Scientist: The target is a DUF1993 domain-containing protein, with this sequence: MESPVPGLMRSLAALDGILRKAETYCAQEGLDPKVMLEARLAATMKPMTHQIRLACNEATELVARLAMDETASIEGAYATFADLHSSVEKARAFIASVPESAFAMADERVIPVVFDEEEVDCSAHRYLTEYAIPNFYFAMTTTYAILRNRGVPVNKKDFLGVGGA

The starting minibinder is: GPRFNDRGELSEGEYQEVREEYFARMFAKKRRQGKSEEEAERIAATQAEELVESLRVALAEARERGLLSPETAYRLTIAEYRQDLQ

Modelled complex:
Amino acid sequence: MESPVPGLMRSLAALDGILRKAETYCAQEGLDPKVMLEARLAATMKPMTHQIRLACNEATELVARLAMDETASIEGAYATFADLHSSVEKARAFIASVPESAFAMADERVIPVVFDEEEVDCSAHRYLTEYAIPNFYFAMTTTYAILRNRGVPVNKKDFLGVGGA
Amino acid sequence: GPRFNDRGELSEGEYQEVREEYFARMFAKKRRQGKSEEEAERIAATQAEELVESLRVALAEARERGLLSPETAYRLTIAEYRQDLQ
């Protein structure tokens, strides 16, 4: 299997960039950062901080499951912008530590995934394309939408990581 | 299922039932993942409180705006958090 790490590294860097724009926006507008951090796209959805937790943990989980047949999550607080930046950095550090060669036999793994409270054994390809990557981008997209809805000047170039680090 | 009063509110007892059920399931999950009892308890307690707070927010909005019934707001909020138990 081709390693998913390069794409995830780029996406997590873009996510961190979006968070920095949100942080700068709060400072420029005199907004309490807690208001932004706790913002939700809908009252029934998780706040922005939890979307970051989901994105980071989906990235580390999919790498650990495909390359090592293990689980991995970033533990810690998700209450401040500093916490969120730290969690993104830790997620990037973890996945960057996993070499391309670790994915060589990933296509032979069977990945148990829970769909609608039932466990289904998935191929590595199905797990990645139908579960893990969609969940990762759900969290990233929801974060983008929350911030844009709150007035943060982010656009699709920021989300895709074009022109940024 | 949840029992709402005439104003679309849950009792504190019902919030406590939601908290305890989620705590137990998250604690068990974190223990299976190899977390210590202390760490699993800390994570489960924190996330159970996050669910309860989210549910309070969702039900308050349902009462105020009327776009969703209290039942629907409850079910959608619970579904968001149950994804983390997978």

Colleague: Every structure and binding outcome here comes from computation rather than from measurement.

Scientist: In the first round, is the binder replacement A58I likely to make it stickier toward the target?

Colleague: No, likely far less sticky. Binder A58, in helix 2, rests against T44 in a target loop. With isoleucine there, the model cannot place the binder reliably, so there are no new contacts to read. The larger, branched side chain may simply not fit. The starting design stays as the current lead.

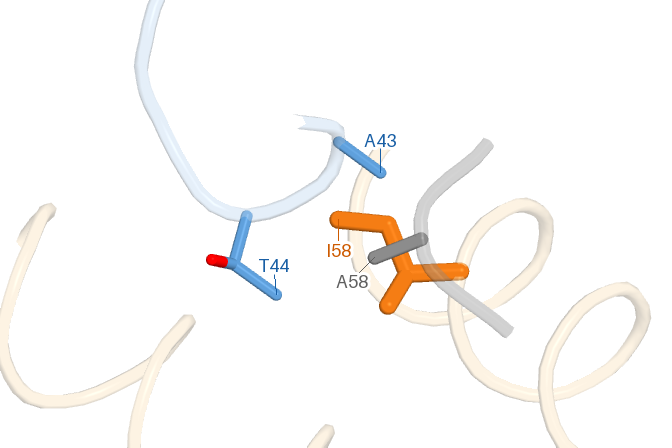
A58I beside target A43 and T44, with the old side chain in gray, the new one in orange and target residues in blue. Each close-up shows one of several predicted models, with close polar atoms joined by dashes; the text follows the consensus of the predictions, so the two can differ.

Scientist: Is it true that E80Q would leave binding to the target unaffected?

Colleague: No, predicted binding would drop. Binder E80, in helix 3, lies against target M45 and K46 and makes a backbone hydrogen bond with K46. Glutamine keeps roughly the same shape without the negative charge, but the binder's placement becomes uncertain, which leaves the cause open. E80 stays.

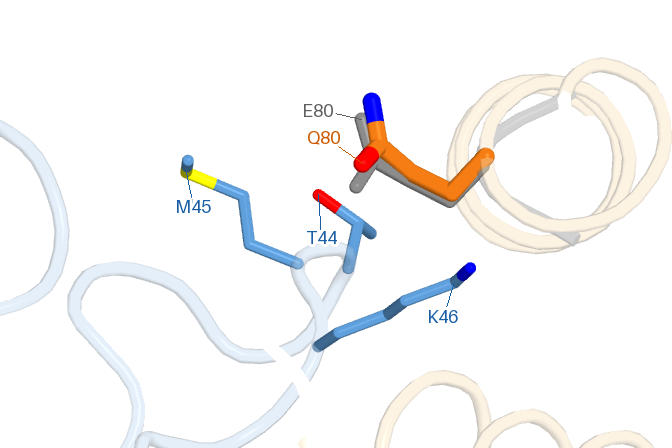
E80Q shown with target T44, M45 and K46.

Scientist: What is the expected binding outcome of E80G, at the same position?

Colleague: Probably unchanged binding. Glycine gives up the packing against target M45 and K46 but keeps the backbone hydrogen bond. Binder E50 and Y81 lose touch with target H50, while binder D84 gains a hydrogen bond to it. The glutamate side chain appears dispensable, so lost charge alone cannot explain the glutamine result. The current lead remains as it is.

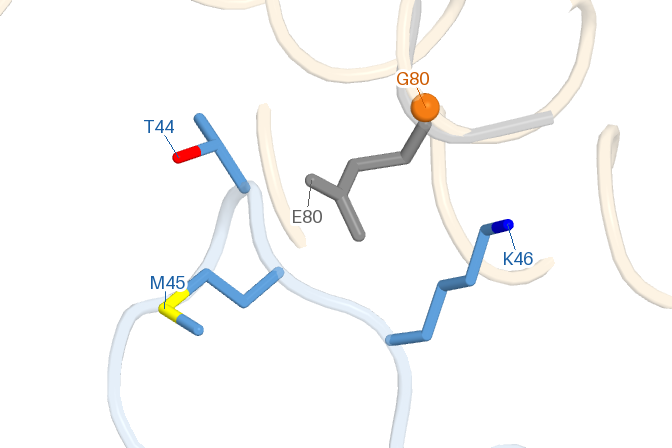
E80G next to target T44, M45 and K46.

Scientist: Is Q47R likely to make the binder stickier?

Colleague: Yes, likely much stickier. Binder Q47, in helix 2, only grazes target R53. Arginine lies against R53 and forms a salt bridge with target E75. That brings like charges close together, and binder E80 loses its backbone hydrogen bond to target K46 while binder Y81 stops packing against target H50. The new salt bridge and packing presumably outweigh those costs. Q47R joins the current lead.

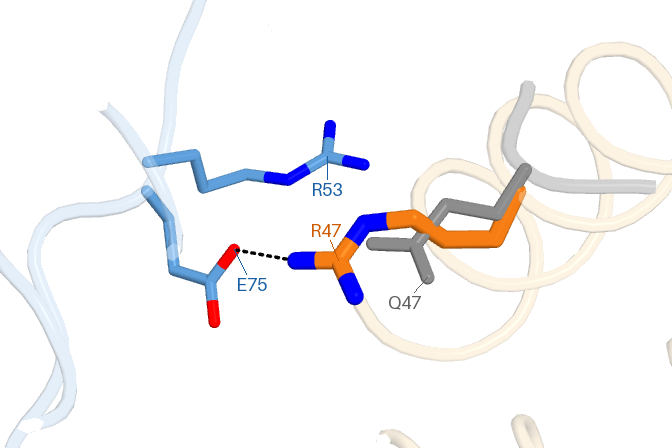
Q47R with target R53 and E75.

Scientist: Would V57I and Q86N, made together, leave binding unaffected?

Colleague: No, binding is predicted to rise. Binder position 57, in helix 2, just brushes target R40 and A43 as either valine or isoleucine. Position 86, at the binder's tail, sits against target V114 as either glutamine or the shorter asparagine. These contacts don't explain the gain, and neither replacement can be credited alone. Both are carried forward.

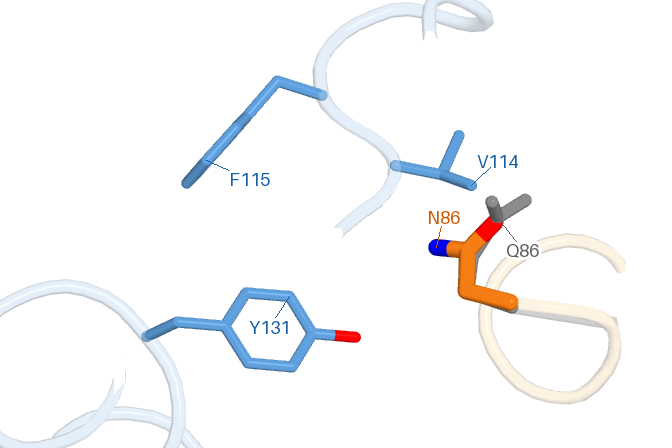
Q86N near target V114, F115 and Y131.

Scientist: What outcome is expected from E61D?

Colleague: Probably improved binding. Binder E61, in helix 2, touches target A43, and aspartate does the same. It carries the same charge on a side chain that is one carbon shorter and might be easier to hold in place, though the contacts show no clear reason for the gain. The current lead takes on D61.

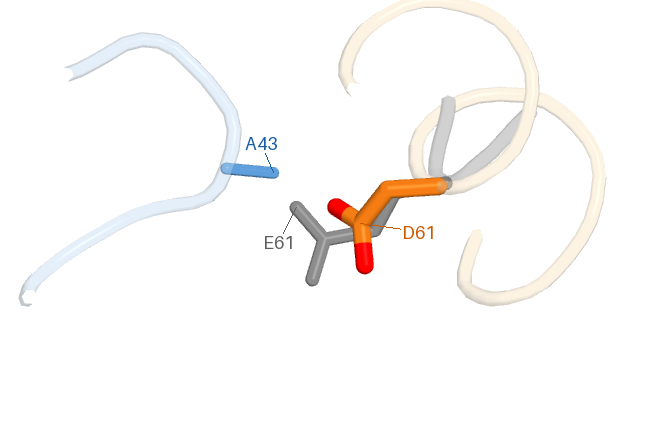
E61D beside target A43.

Scientist: Is E21R likely to make the binder stickier toward the target?

Colleague: No, likely unchanged. Binder position 21 is in helix 1, and neither glutamate nor arginine makes a lasting contact with the target. Even a charge reversal seems to matter little this far from the interface. It isn't kept.

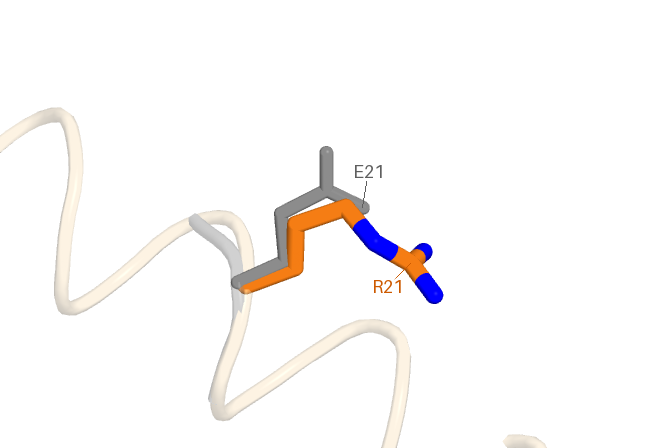
E21R on the binder, with no target residue close enough to be drawn.

Scientist: Is it true that pairing E50H with D61V would leave binding unaffected?

Colleague: No, modelled binding would drop sharply. Binder E50, in helix 2, leans on target H50 and forms a salt bridge with target R53. Histidine keeps the packing but loses the bridge, and binder D84 pairs with R53 instead. Valine at binder position 61 still touches target A43, as aspartate does. The lost bridge is a plausible cause, but this round cannot separate the two replacements. Neither is kept.

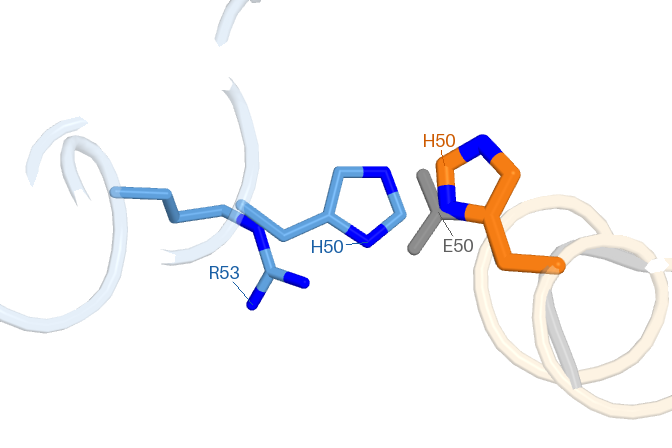
Binder replacement E50H with target H50 and R53.

Scientist: What is the expected binding outcome of A58N?

Colleague: Probably greatly diminished binding. Alanine's contact with target T44 gives way to a complex with no dependable arrangement. Polar asparagine and nonpolar isoleucine both fare badly, which suggests that their shared extra bulk is the trouble. The current lead keeps A58.

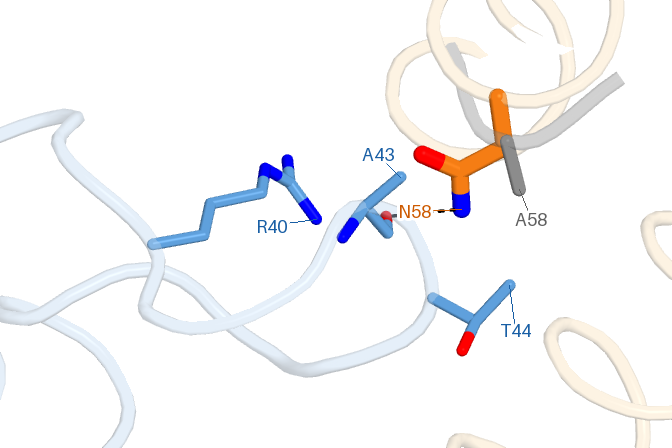
A58N near target R40, A43 and T44.

Scientist: Is N86Y likely to make the binder stickier?

Colleague: No, likely about the same. In the current lead, binder N86 rests on target V114 and hydrogen bonds to its backbone. Tyrosine keeps the packing and trades that bond for one to target E117, which it also lies against. Binder Y81 gains a hydrogen bond to target H50 as well. The gains and losses may roughly balance, and N86 stays.

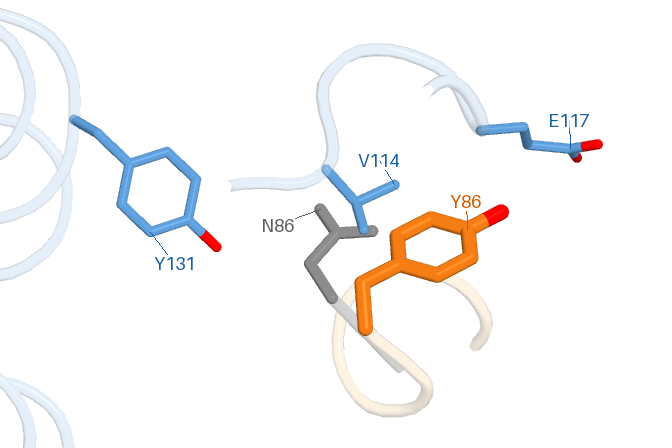
N86Y with target V114, E117 and Y131.

Scientist: Would R47E together with N86E leave binding unaffected?

Colleague: No, predicted binding would fall steeply. Glutamate at binder position 47 loses arginine's hold on target R53 and E75. Binder K30, K35 and I43, which all meet E75 in the current lead, lose it too. Binder R42 forms a salt bridge with E75 instead, but binder E39 brings a like charge near it. At the tail, binder E86 still touches target V114, and its hydrogen bond goes to the backbone of target D116.

The disruption around E75 looks the likelier cause, since an acid is a poor partner for another acid, though the replacements aren't separated here. Both are discarded.

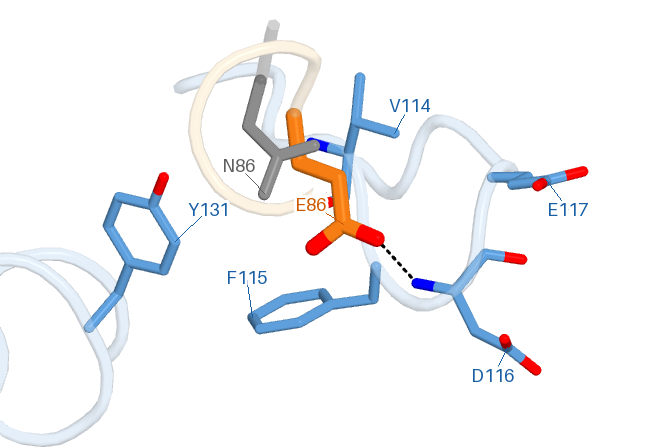
N86E among target V114, F115, D116, E117 and Y131.

Scientist: What should we expect from R47K, which keeps the positive charge?

Colleague: Probably much weaker binding. Lysine remains near the like charge of target R53, but without arginine's packing or its salt bridge to target E75. Binder K30 and K35 also lose E75, and binder Q33 leaves target T71. Positive charge alone seems insufficient. Arginine reaches farther and ends in a flat guanidinium group that can stack against another arginine, which may let it engage R53 and E75 at once. R47 stays.

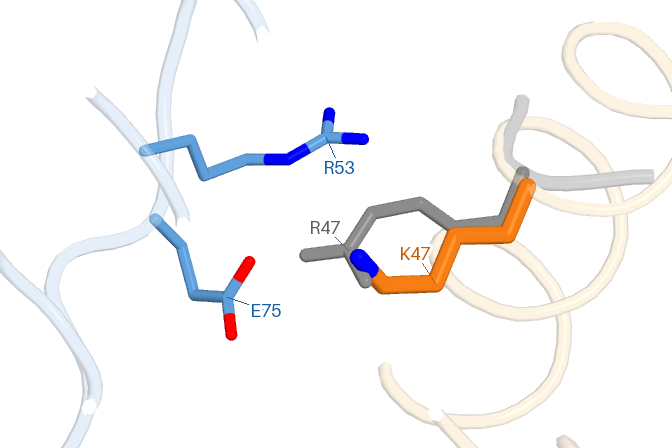
R47K beside target R53 and E75.

Scientist: Is I43V likely to make the binder stickier?

Colleague: No, likely unchanged. Binder I43, in helix 2, presses against target E75, whereas the smaller valine hardly reaches it. Binder Q33 loses its contact with target T71, and binder Y81 gains a hydrogen bond to target H50. A small trim appears tolerable here, but the current lead keeps isoleucine.

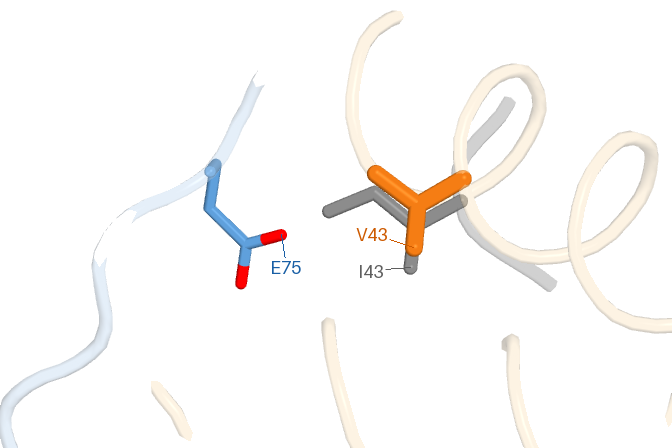
I43V next to target E75.

Scientist: Is it true that I43Y would leave binding unaffected?

Colleague: No, computed binding would drop. Tyrosine loses isoleucine's contact with target E75 and finds no stable partner on the target. Binder K30 loses its salt bridge to E75, binder K35 switches from packing against E75 to a salt bridge with it, and binder Q33 parts from target T71. Given that valine is tolerated, the large ring may be unsettling this patch. I43 is retained.

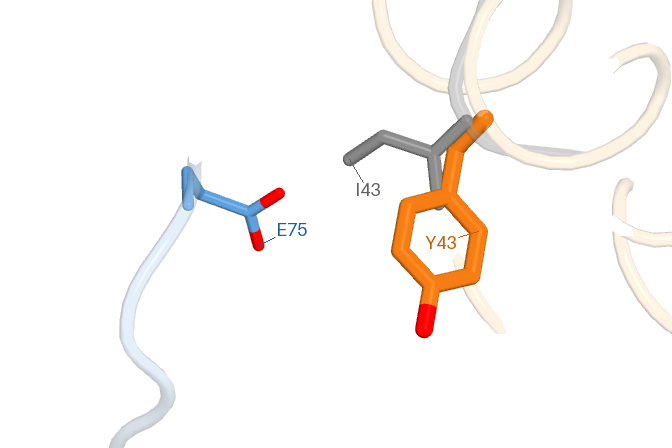
I43Y shown with target E75.

Scientist: What is the expected binding outcome of T77S?

Colleague: Probably unchanged binding. Binder position 77, in helix 3, only skims target T44 as either threonine or serine, so the extra methyl group seems to contribute little. Elsewhere, binder E80 gains a hydrogen bond to the backbone of target K46 and binder Y81 gains one to target H50, while binder R82 loses its salt bridge with target E117. The replacement isn't adopted.

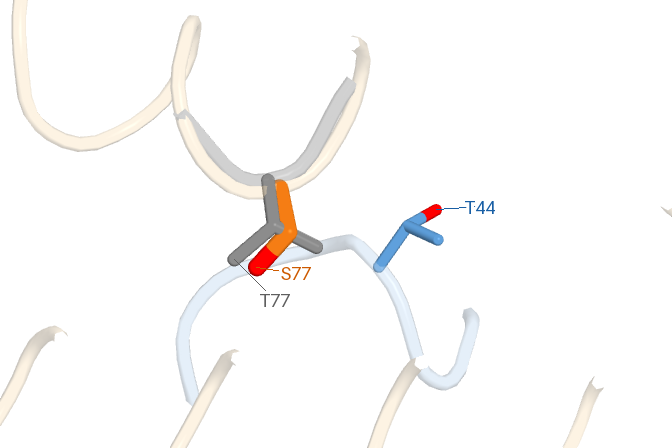
T77S near target T44.

Scientist: Is D84Q likely to make the binder stickier toward the target?

Colleague: No, likely less sticky. Binder D84, in helix 3, forms a salt bridge with target K46. Neutral glutamine gives that up and settles against target L54, a contact that apparently doesn't repay the lost charge pairing. D84 stays.

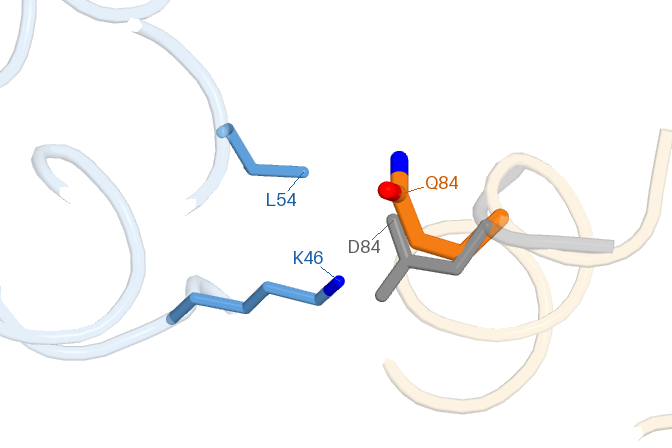
D84Q with target K46 and L54.

Scientist: Would E50K leave binding unaffected?

Colleague: No, binding is predicted to drop a long way. Binder E50 touches target H50 and pairs with target R53, while lysine holds on to neither. Binder D84 picks up a salt bridge with R53, and binder Q33 loses target T71. Lysine is probably repelled where glutamate is attracted. This fits the round containing E50H, where position 50 also loses its bridge and the new one from D84 doesn't rescue the design. E50 is kept.

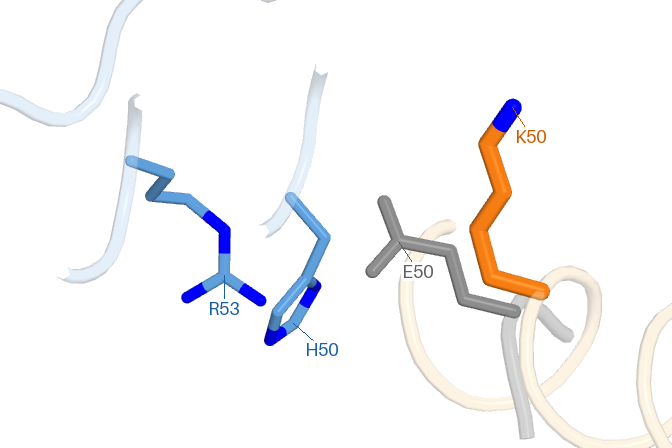
Binder replacement E50K beside target H50 and R53.

Scientist: Which design comes out best overall?

Colleague: The one carrying Q47R, V57I, E61D and Q86N. It is predicted to bind far better than the starting design, and its interface is modelled with confidence. Its sequence is: GPRFNDRGELSEGEYQEVREEYFARMFAKKRRQGKSEEEAERIAATRAEELVESLRIALADARERGLLSPETAYRLTIAEYRQDLN

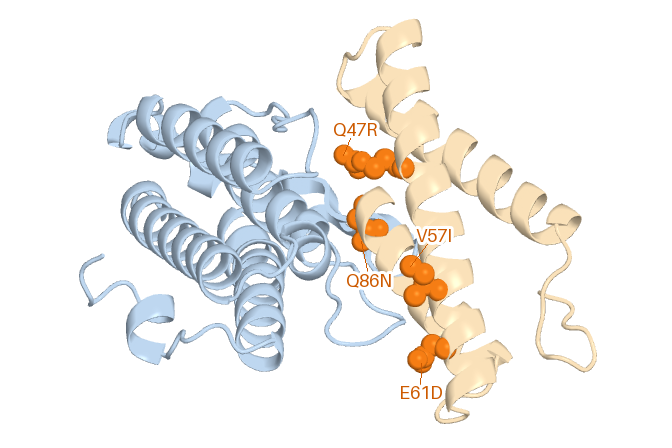
The whole final complex, with the target in pale blue, the binder in pale orange and the side chains that differ from the start as orange spheres.

Scientist: So what does this target want from a binder?

Colleague: The predictions favor well-placed charges along helices 2 and 3. On the binder, that means arginine at 47 to meet target R53 and E75, glutamate at 50 for target R53 and H50, and aspartate at 84 for target K46. Binder K30, K35 and I43 also gather around target E75, and a modest aliphatic side chain, isoleucine or valine, suits position 43.

Against the target loop holding A43 and T44, they favor short side chains: alanine at binder position 58, and aspartate over glutamate at 61. Binder I57 and N86 are supported only as a pair, and tyrosine does about as well at 86. Binder positions 21 and 77 tolerate the replacements tried, while 80 accepts glycine but not glutamine, for reasons the contacts don't reveal.

The predictions argue against adding bulk at binder position 58, putting tyrosine at 43, reversing the charge at 50, swapping the acid at 84 for glutamine, or treating lysine as a stand-in for arginine at 47.